Designing a nanobody against a YopX family protein

The target, a YopX family protein from Carnobacterium maltaromaticum: MRETKFRGKVIGEFNELEALGIIDENGWVVGNLIQNGDHPMIVGDLVEIDDEYIVHDWWVSVIPESVGQYTGLKDKNGIEIYEGTVLKYDAPSKYKNLQTKHLVSFSDGRFDWKNDDYVLCHSTINYKEGYVVYGNIHDNPELLEVAK

The starting binder, a nanobody: QVQLQESGGGLVQAGGSLRLSCAASGGTYSPLLMGWFRQAPGKEREFVAASLSVDGRTYYADSVRGRFTISRDNAKNTVYLEMNSLKPEDTAVYYCAASYAWTPKDYLEPLYEFWGQGTQVTVSS

A model of the two together, with the target as the first chain:
Amino acid sequence: MRETKFRGKVIGEFNELEALGIIDENGWVVGNLIQNGDHPMIVGDLVEIDDEYIVHDWWVSVIPESVGQYTGLKDKNGIEIYEGTVLKYDAPSKYKNLQTKHLVSFSDGRFDWKNDDYVLCHSTINYKEGYVVYGNIHDNPELLEVAK
Amino acid sequence: QVQLQESGGGLVQAGGSLRLSCAASGGTYSPLLMGWFRQAPGKEREFVAASLSVDGRTYYADSVRGRFTISRDNAKNTVYLEMNSLKPEDTAVYYCAASYAWTPKDYLEPLYEFWGQGTQVTVSS
């Protein structure tokens, strides 16, 4: 059974949201996505329904480009993998030349792990045994840059 | 960064009316929530009214419901507070506030990230 949820980076200042436990220390929120044109929101649990309104316990505007769908997968450390996650192959020391980084993306109805050289299989690759969450493309765009 | 500018405060007799305005500028994205708070001398700042950009929902403190009306012009990122049937108890500095987050039961000031300088409203008896 796959949990359906999204993450997004909060717009603006977020000290109070972190204190309330709505966002993490880096300004990311997880929940249900409400698409609203150029103003997407991530919202909490449903707390009230009446004839005019459906009400959630919190609503957070997020940067549109930061929105990413949960893949349903976690890395070997239990960290949830979302669209836009940068994965690093955590190779044993004798295989350090195989330490590659891949962007988790969604295309053609599926999630792929890809970089400039190739695309890894989206669902069966060694995410629990070889890959760890290293960052994300929104906060860490430099992680996928090729050294010259 | 969002900057808020209030206008429209002043002196008015009891039973009178005032209209406050608050314009938001300087941010890439429009605030989700804009509202008004007030603070009388020696008292805590208290919620007055708020408006959501998404669907135009409005919220009012019980003390002003039926007398005050909040409205919003999303194209101008401006919120208005029409204050009618003013009472001496409404005397306060009125602050505009804005946020990119909203909790329906906690539209209290800890969630508002941006604040104006305030405008004085004085209601004489």
């Amino acid at each position: 059974m796959r949990e359906t949820k999204f993450r997004g980076k909060v717009i603006g200042e977020f000290n109070e949201l972190e204190a309330l436990g709505i966002i993490d220390e880096n300004g990311w929120v997880v929940g249900n996505l409400i698409q609203n044109g150029d103003h997407p929101m991530i919202v909490g649990d449903l707390v009230e329904i009446d004839d005019e309104y459906i009400v959630h316990d919190w609503w957070v505007s997020v940067i549109p480009e930061s929105v990413g769908q949960y893949t349903g997968l976690k890395d070997k450390n239990g960290i949830e993998i979302y669209e836009g996650t940068v994965l690093k192959y955590d190779a044993p020391s004798k295989y350090k030349n195989l330490q590659t980084k891949h962007l988790v993306s969604f295309s053609d109805g599926r999630f792929d792990w890809k970089n400039d050289d190739y695309v890894l299989c989206h669902s069966t690759i060694n995410y629990k045994e070889g890959y760890v969450v290293y960052g994300n493309i929104h906060d860490n765009p430099e992680l996928l840059e090729v050294a010259k | 960064q969002v900057q808020l500018q209030e206008s429209g405060g002043g002196l008015v007799q009891a039973g009178g009316s005032l209209r406050l305005s608050c314009a938001a500028s300087g941010g890439t994205y429009s605030p989700l929530l804009m509202g008004w708070f007030r603070q009388a001398p020696g008292k805590e700042r208290e919620f007055v009214a708020a408006s959501l950009s998404v669907d135009g929902r409005t919220y009012y403190a019980d003390s002003v419901r039926g007398r005050f009306t909040i409205s919003r012009d999303n194209a101008k990122n401006t919120v208005y507070l029409e204050m009618n049937s003013l009472k001496p108890e409404d005397t306060a500095v009125y602050y505009c506030a804005a946020s990119y987050a909203w909790t329906p039961k906690d539209y209290l000031e800890p969630l508002y990230e941006f604040w104006g300088q305030g405008t004085q409203v004085t209601v004489s008896s």

The site includes target strand residues M41, V55, W58, W59 and S61, loop residues I11 to F14 and D57, and helical residues E16, L17 and L20. The binder meets it mainly through CDR3, whose Y100 and W102 form backbone hydrogen bonds with target S61 and W59. Numbering is sequential along each chain, with no antibody scheme.

All structures and binding outcomes here are computed, not measured. Each mutant is compared with the working design, the best one so far.

Would the binder bind better or worse after D to G at position 55 and L to R at position 111? Prediction: worse. D55 in CDR2 only grazes target Y53, and L111 in CDR3 grazes target L17 and L20. The mutant cannot be placed reliably. A charge beside those leucines or a floppier CDR2 could be responsible.

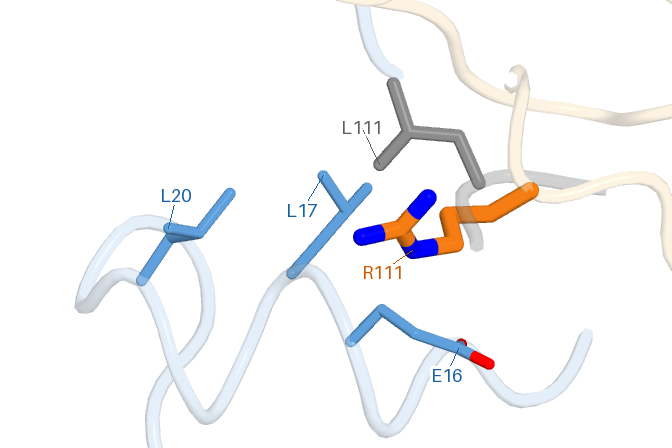
L to R at position 111 near target E16, L17 and L20, with the old side chain gray, the new one orange and target residues blue. Dashes in these pictures mark polar contacts in a single prediction; the text follows the consensus of the predictions, so the two can differ.

Is Y to M at position 100 affinity-enhancing or affinity-reducing? Prediction: reducing. The tyrosine lies against target I11, G12 and S61, while methionine yields no dependable model of the complex. A flexible chain may be a poor substitute for a flat ring.

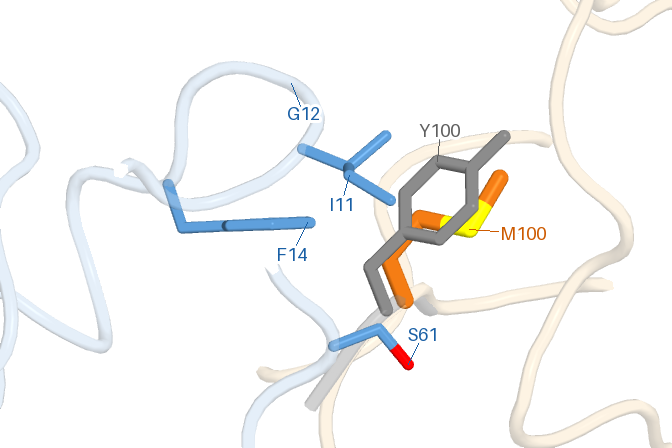
Y to M at position 100, with target I11, G12, F14 and S61.

Does P to K at position 110 make a tighter or a looser binder? Prediction: tighter. Both residues touch target E16 from CDR3, and binder V54 now reaches target W59. A positive charge plausibly suits this acidic neighbor, although no salt bridge appears. K110 joins the working design.

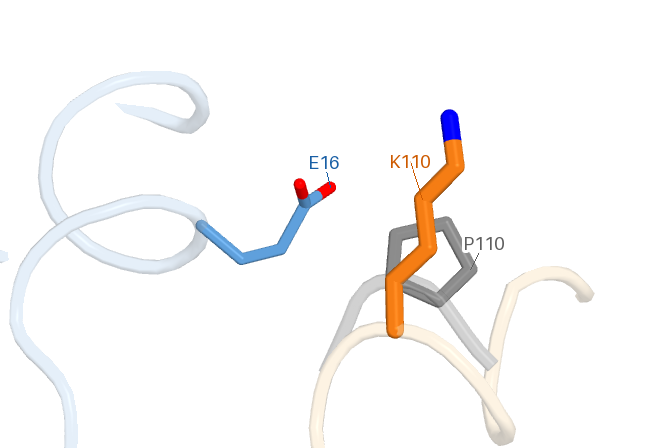
P to K at position 110, with target E16.

Would binding be better or worse after Y to I at position 100? Prediction: much worse. The tyrosine rests on target I11 and S61, and with isoleucine the binder finds no convincing position. Being hydrophobic is apparently not enough here.

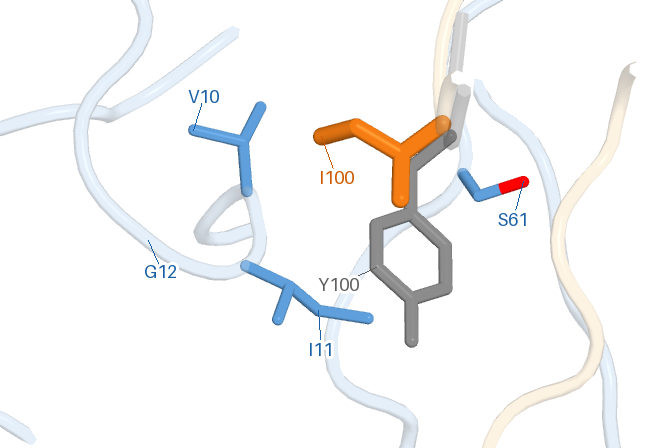
Y to I at position 100, with target V10, I11, G12 and S61.

Do Y to E at position 100 and P to S at position 104 enhance or reduce affinity? Prediction: they reduce it greatly. An acid replaces the ring beside target I11, and a small polar residue replaces the CDR3 proline touching target I49, V55 and D57. Both remove nonpolar surface, but with no trustworthy structure their effects cannot be separated.

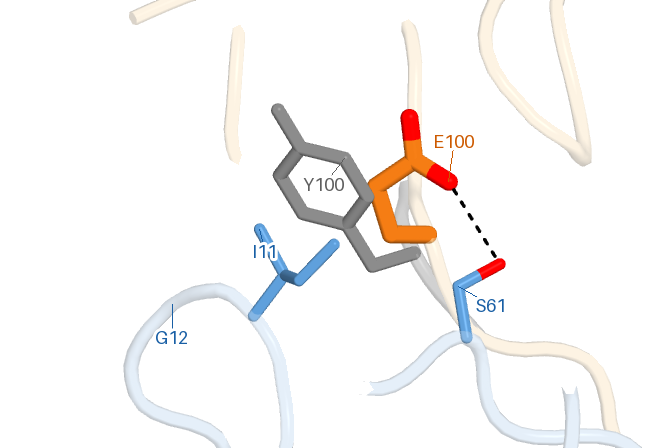
Y to E at position 100, with target I11, G12 and S61.

Is the mutant with V to I at position 54 and A to Y at position 101 tighter or looser? Prediction: neither, it roughly matches the working design. I54 in CDR2 keeps valine's contacts with target M41 and W59. Y101 keeps target L17 and adds V60, while binder E113 leaves target G12. The extra bulk seems to fit without helping, and is not kept.

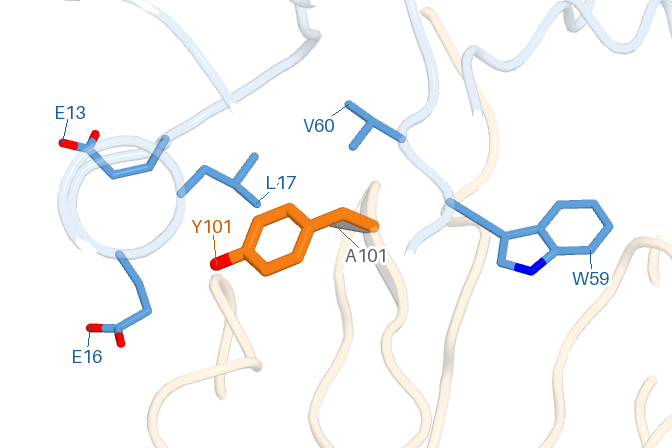
A to Y at position 101, with target E13, E16, L17, W59 and V60.

Would the binder do better or worse with Y to D at position 100? Prediction: much worse. No reliable complex emerges. Aspartate probably cannot cover target I11 as the ring does, and burying its charge would be costly.

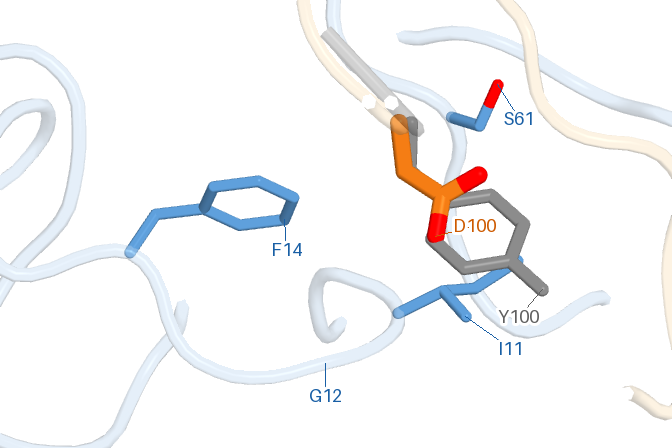
Y to D at position 100, with target I11, G12, F14 and S61.

Are W to S at position 102 and E to D at position 113 enhancing or reducing? Prediction: neither. S102 loses target V55 but keeps the backbone bond to W59, which needs no particular side chain. D113 still bonds to the backbone of target E13. New contacts from binder L52, R57 and T103 may offset the missing ring. The working design stands.

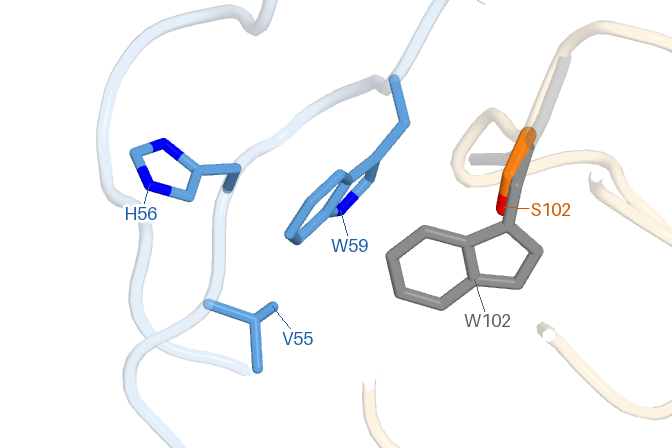
W to S at position 102, with target V55, H56 and W59.

Is binding tighter or looser with Y to E at position 29 and P to K at position 104? Prediction: far looser. Y29 in CDR1 covers target I11, I63 and P64, a nonpolar patch that seems ill suited to glutamate. P104 also gives up its fit against target I49, V55 and D57. The mutant's placement is uncertain, and either change could be the cause.

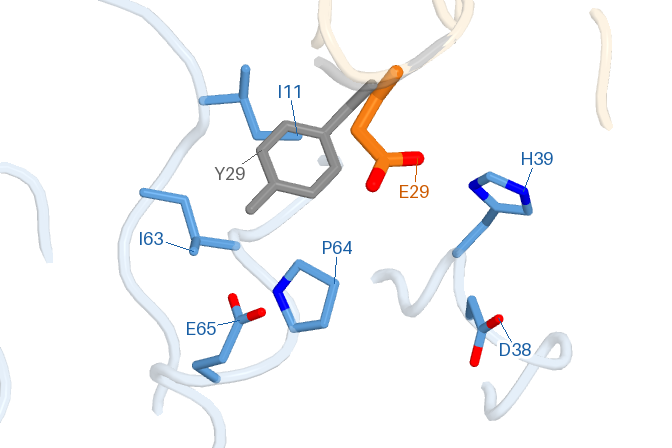
Y to E at position 29, with target I11, D38, H39, I63, P64 and E65.

Would the binder bind better or worse after S to D at position 30 and E to L at position 113? Prediction: better. In CDR1, D30 settles against target H39, which serine only brushed. In CDR3, L113 trades a hydrogen bond to the backbone of target E13 for contact with F14, which binder A101 now also reaches. Removing an acid from beside E13 may relieve repulsion too. The credit cannot be divided, and both changes are kept.

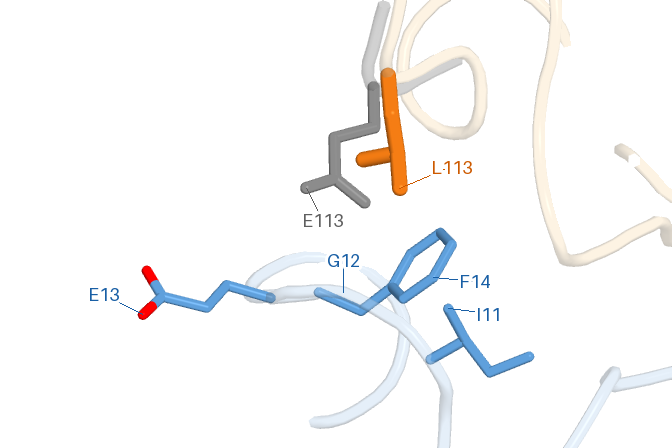
E to L at position 113, with target I11, G12, E13 and F14.

Does D to E at position 55 enhance or reduce affinity? Prediction: neither. The longer acid, like the shorter one, only skims target W59, so the working design is unchanged.

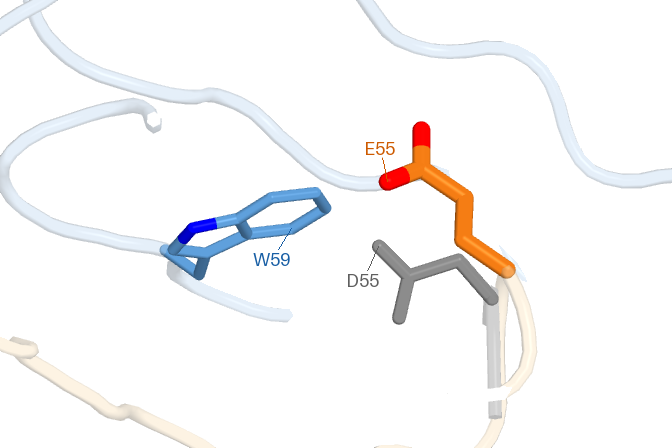
D to E at position 55, with target W59.

Is D to E at position 55 together with P to R at position 104 tighter or looser than the working design? Prediction: tighter. Proline touches target V55 and D57. Arginine instead lies along V47 and I49, forms a salt bridge with D57, and adds a backbone hydrogen bond to it, using an amide hydrogen that proline lacks. E55 now rests on target W59, and some neighboring contacts shift. Since E55 alone makes little difference, R104 probably drives the gain. Both are carried forward.

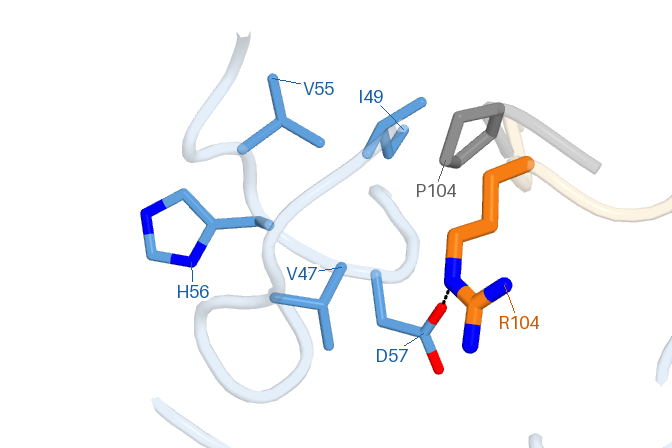
P to R at position 104, with target V47, I49, V55, H56 and D57.

Would binding be better or worse after Y to F at position 100? Prediction: neither, it should be similar. Phenylalanine preserves the contacts with target I11 and S61, including the backbone bond. Given the other substitutions here, the ring appears to matter and the hydroxyl does not. Y100 stays.

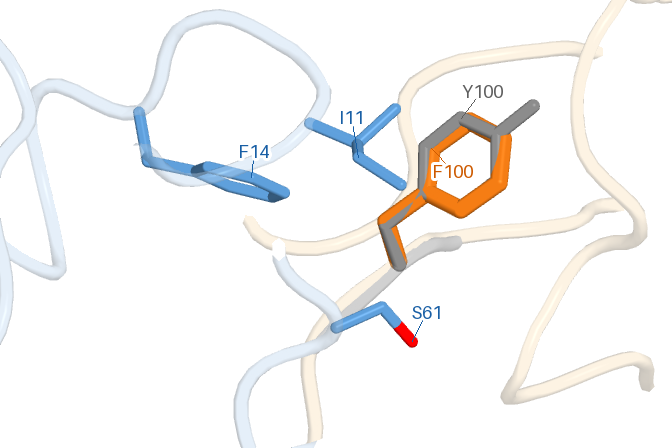
Y to F at position 100, with target I11, F14 and S61.

Is K to G at position 105 affinity-enhancing or affinity-reducing? Prediction: neither. This CDR3 position loses its contact with target L20, and binder A101 slips off L17, suggesting that both contacts are expendable. The change is not adopted.

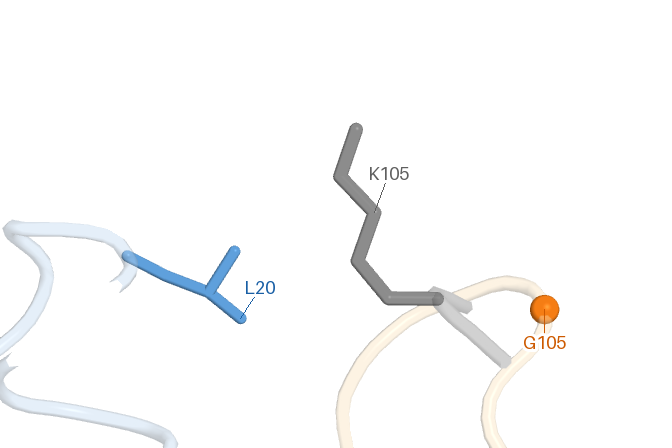
K to G at position 105, with target L20.

Do D to L at position 30 and W to F at position 102 give a tighter or a looser binder? Prediction: looser. L30 still touches target H39 but cannot make aspartate's hydrogen bond. F102 holds on to target W59 but loses W58, and binder R104 leaves target V47. The earlier tolerance of serine at 102 hints that position 30 matters more, but neither change is tested alone.

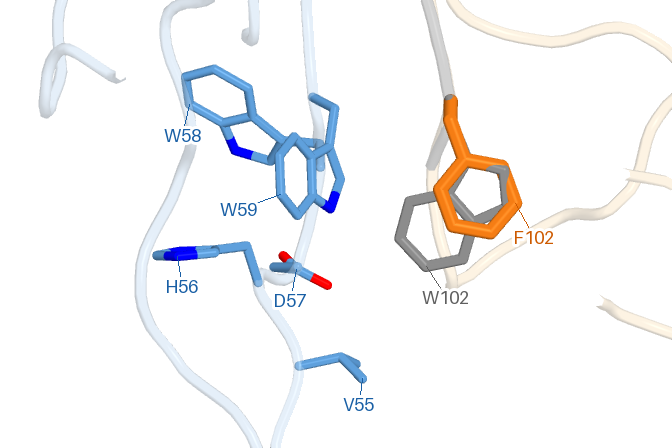
W to F at position 102, with target V55, H56, D57, W58 and W59.

Would the binder bind better or worse after L to S at position 32? Prediction: about the same. This CDR1 residue stays against target W59 and gains a hydrogen bond to S61. Elsewhere, binder L33 gains W59 while V54 loses it, among other shifts that may cancel out. L32 is retained.

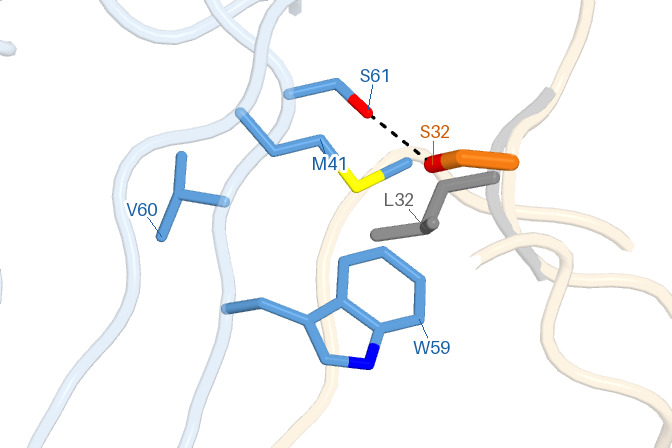
L to S at position 32, with target M41, W59, V60 and S61.

The best design overall carries D30, E55, R104, K110 and L113. It is predicted to bind far better than the start, with moderate confidence in its modelled interface.

Its sequence: QVQLQESGGGLVQAGGSLRLSCAASGGTYDPLLMGWFRQAPGKEREFVAASLSVEGRTYYADSVRGRFTISRDNAKNTVYLEMNSLKPEDTAVYYCAASYAWTRKDYLEKLYLFWGQGTQVTVSS

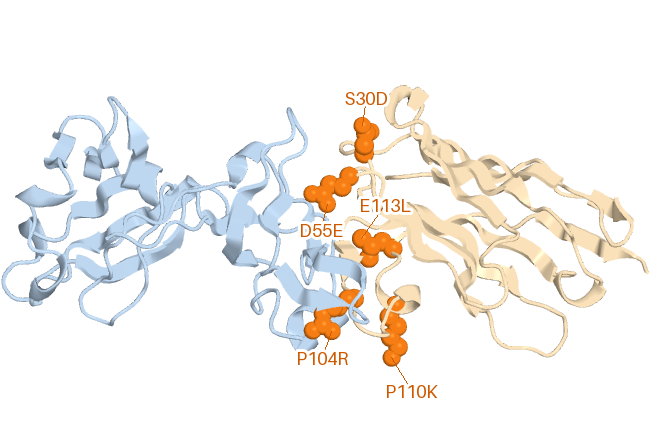
The whole final complex, with the target pale blue, the binder pale orange and side chains that differ from the start as orange spheres.

What does this target want from a binder? The predictions favor a CDR3 whose backbone bonds to target S61, W59 and D57 through positions 100, 102 and 104. They call for an aromatic ring at 100 against target I11, arginine at 104 to pair with target D57, and lysine at 110 near target E16. Less certainly, because these changes come together, they favor aspartate at 30 beside target H39 and leucine at 113 against target F14. Positions 32, 54, 101 and 105 appear more forgiving.

Above all, the predictions argue against aliphatic or acidic residues at 100. Glutamate at 29 and arginine at 111 are also suspect, since each puts a charge beside nonpolar target residues, though each is tried only alongside another change.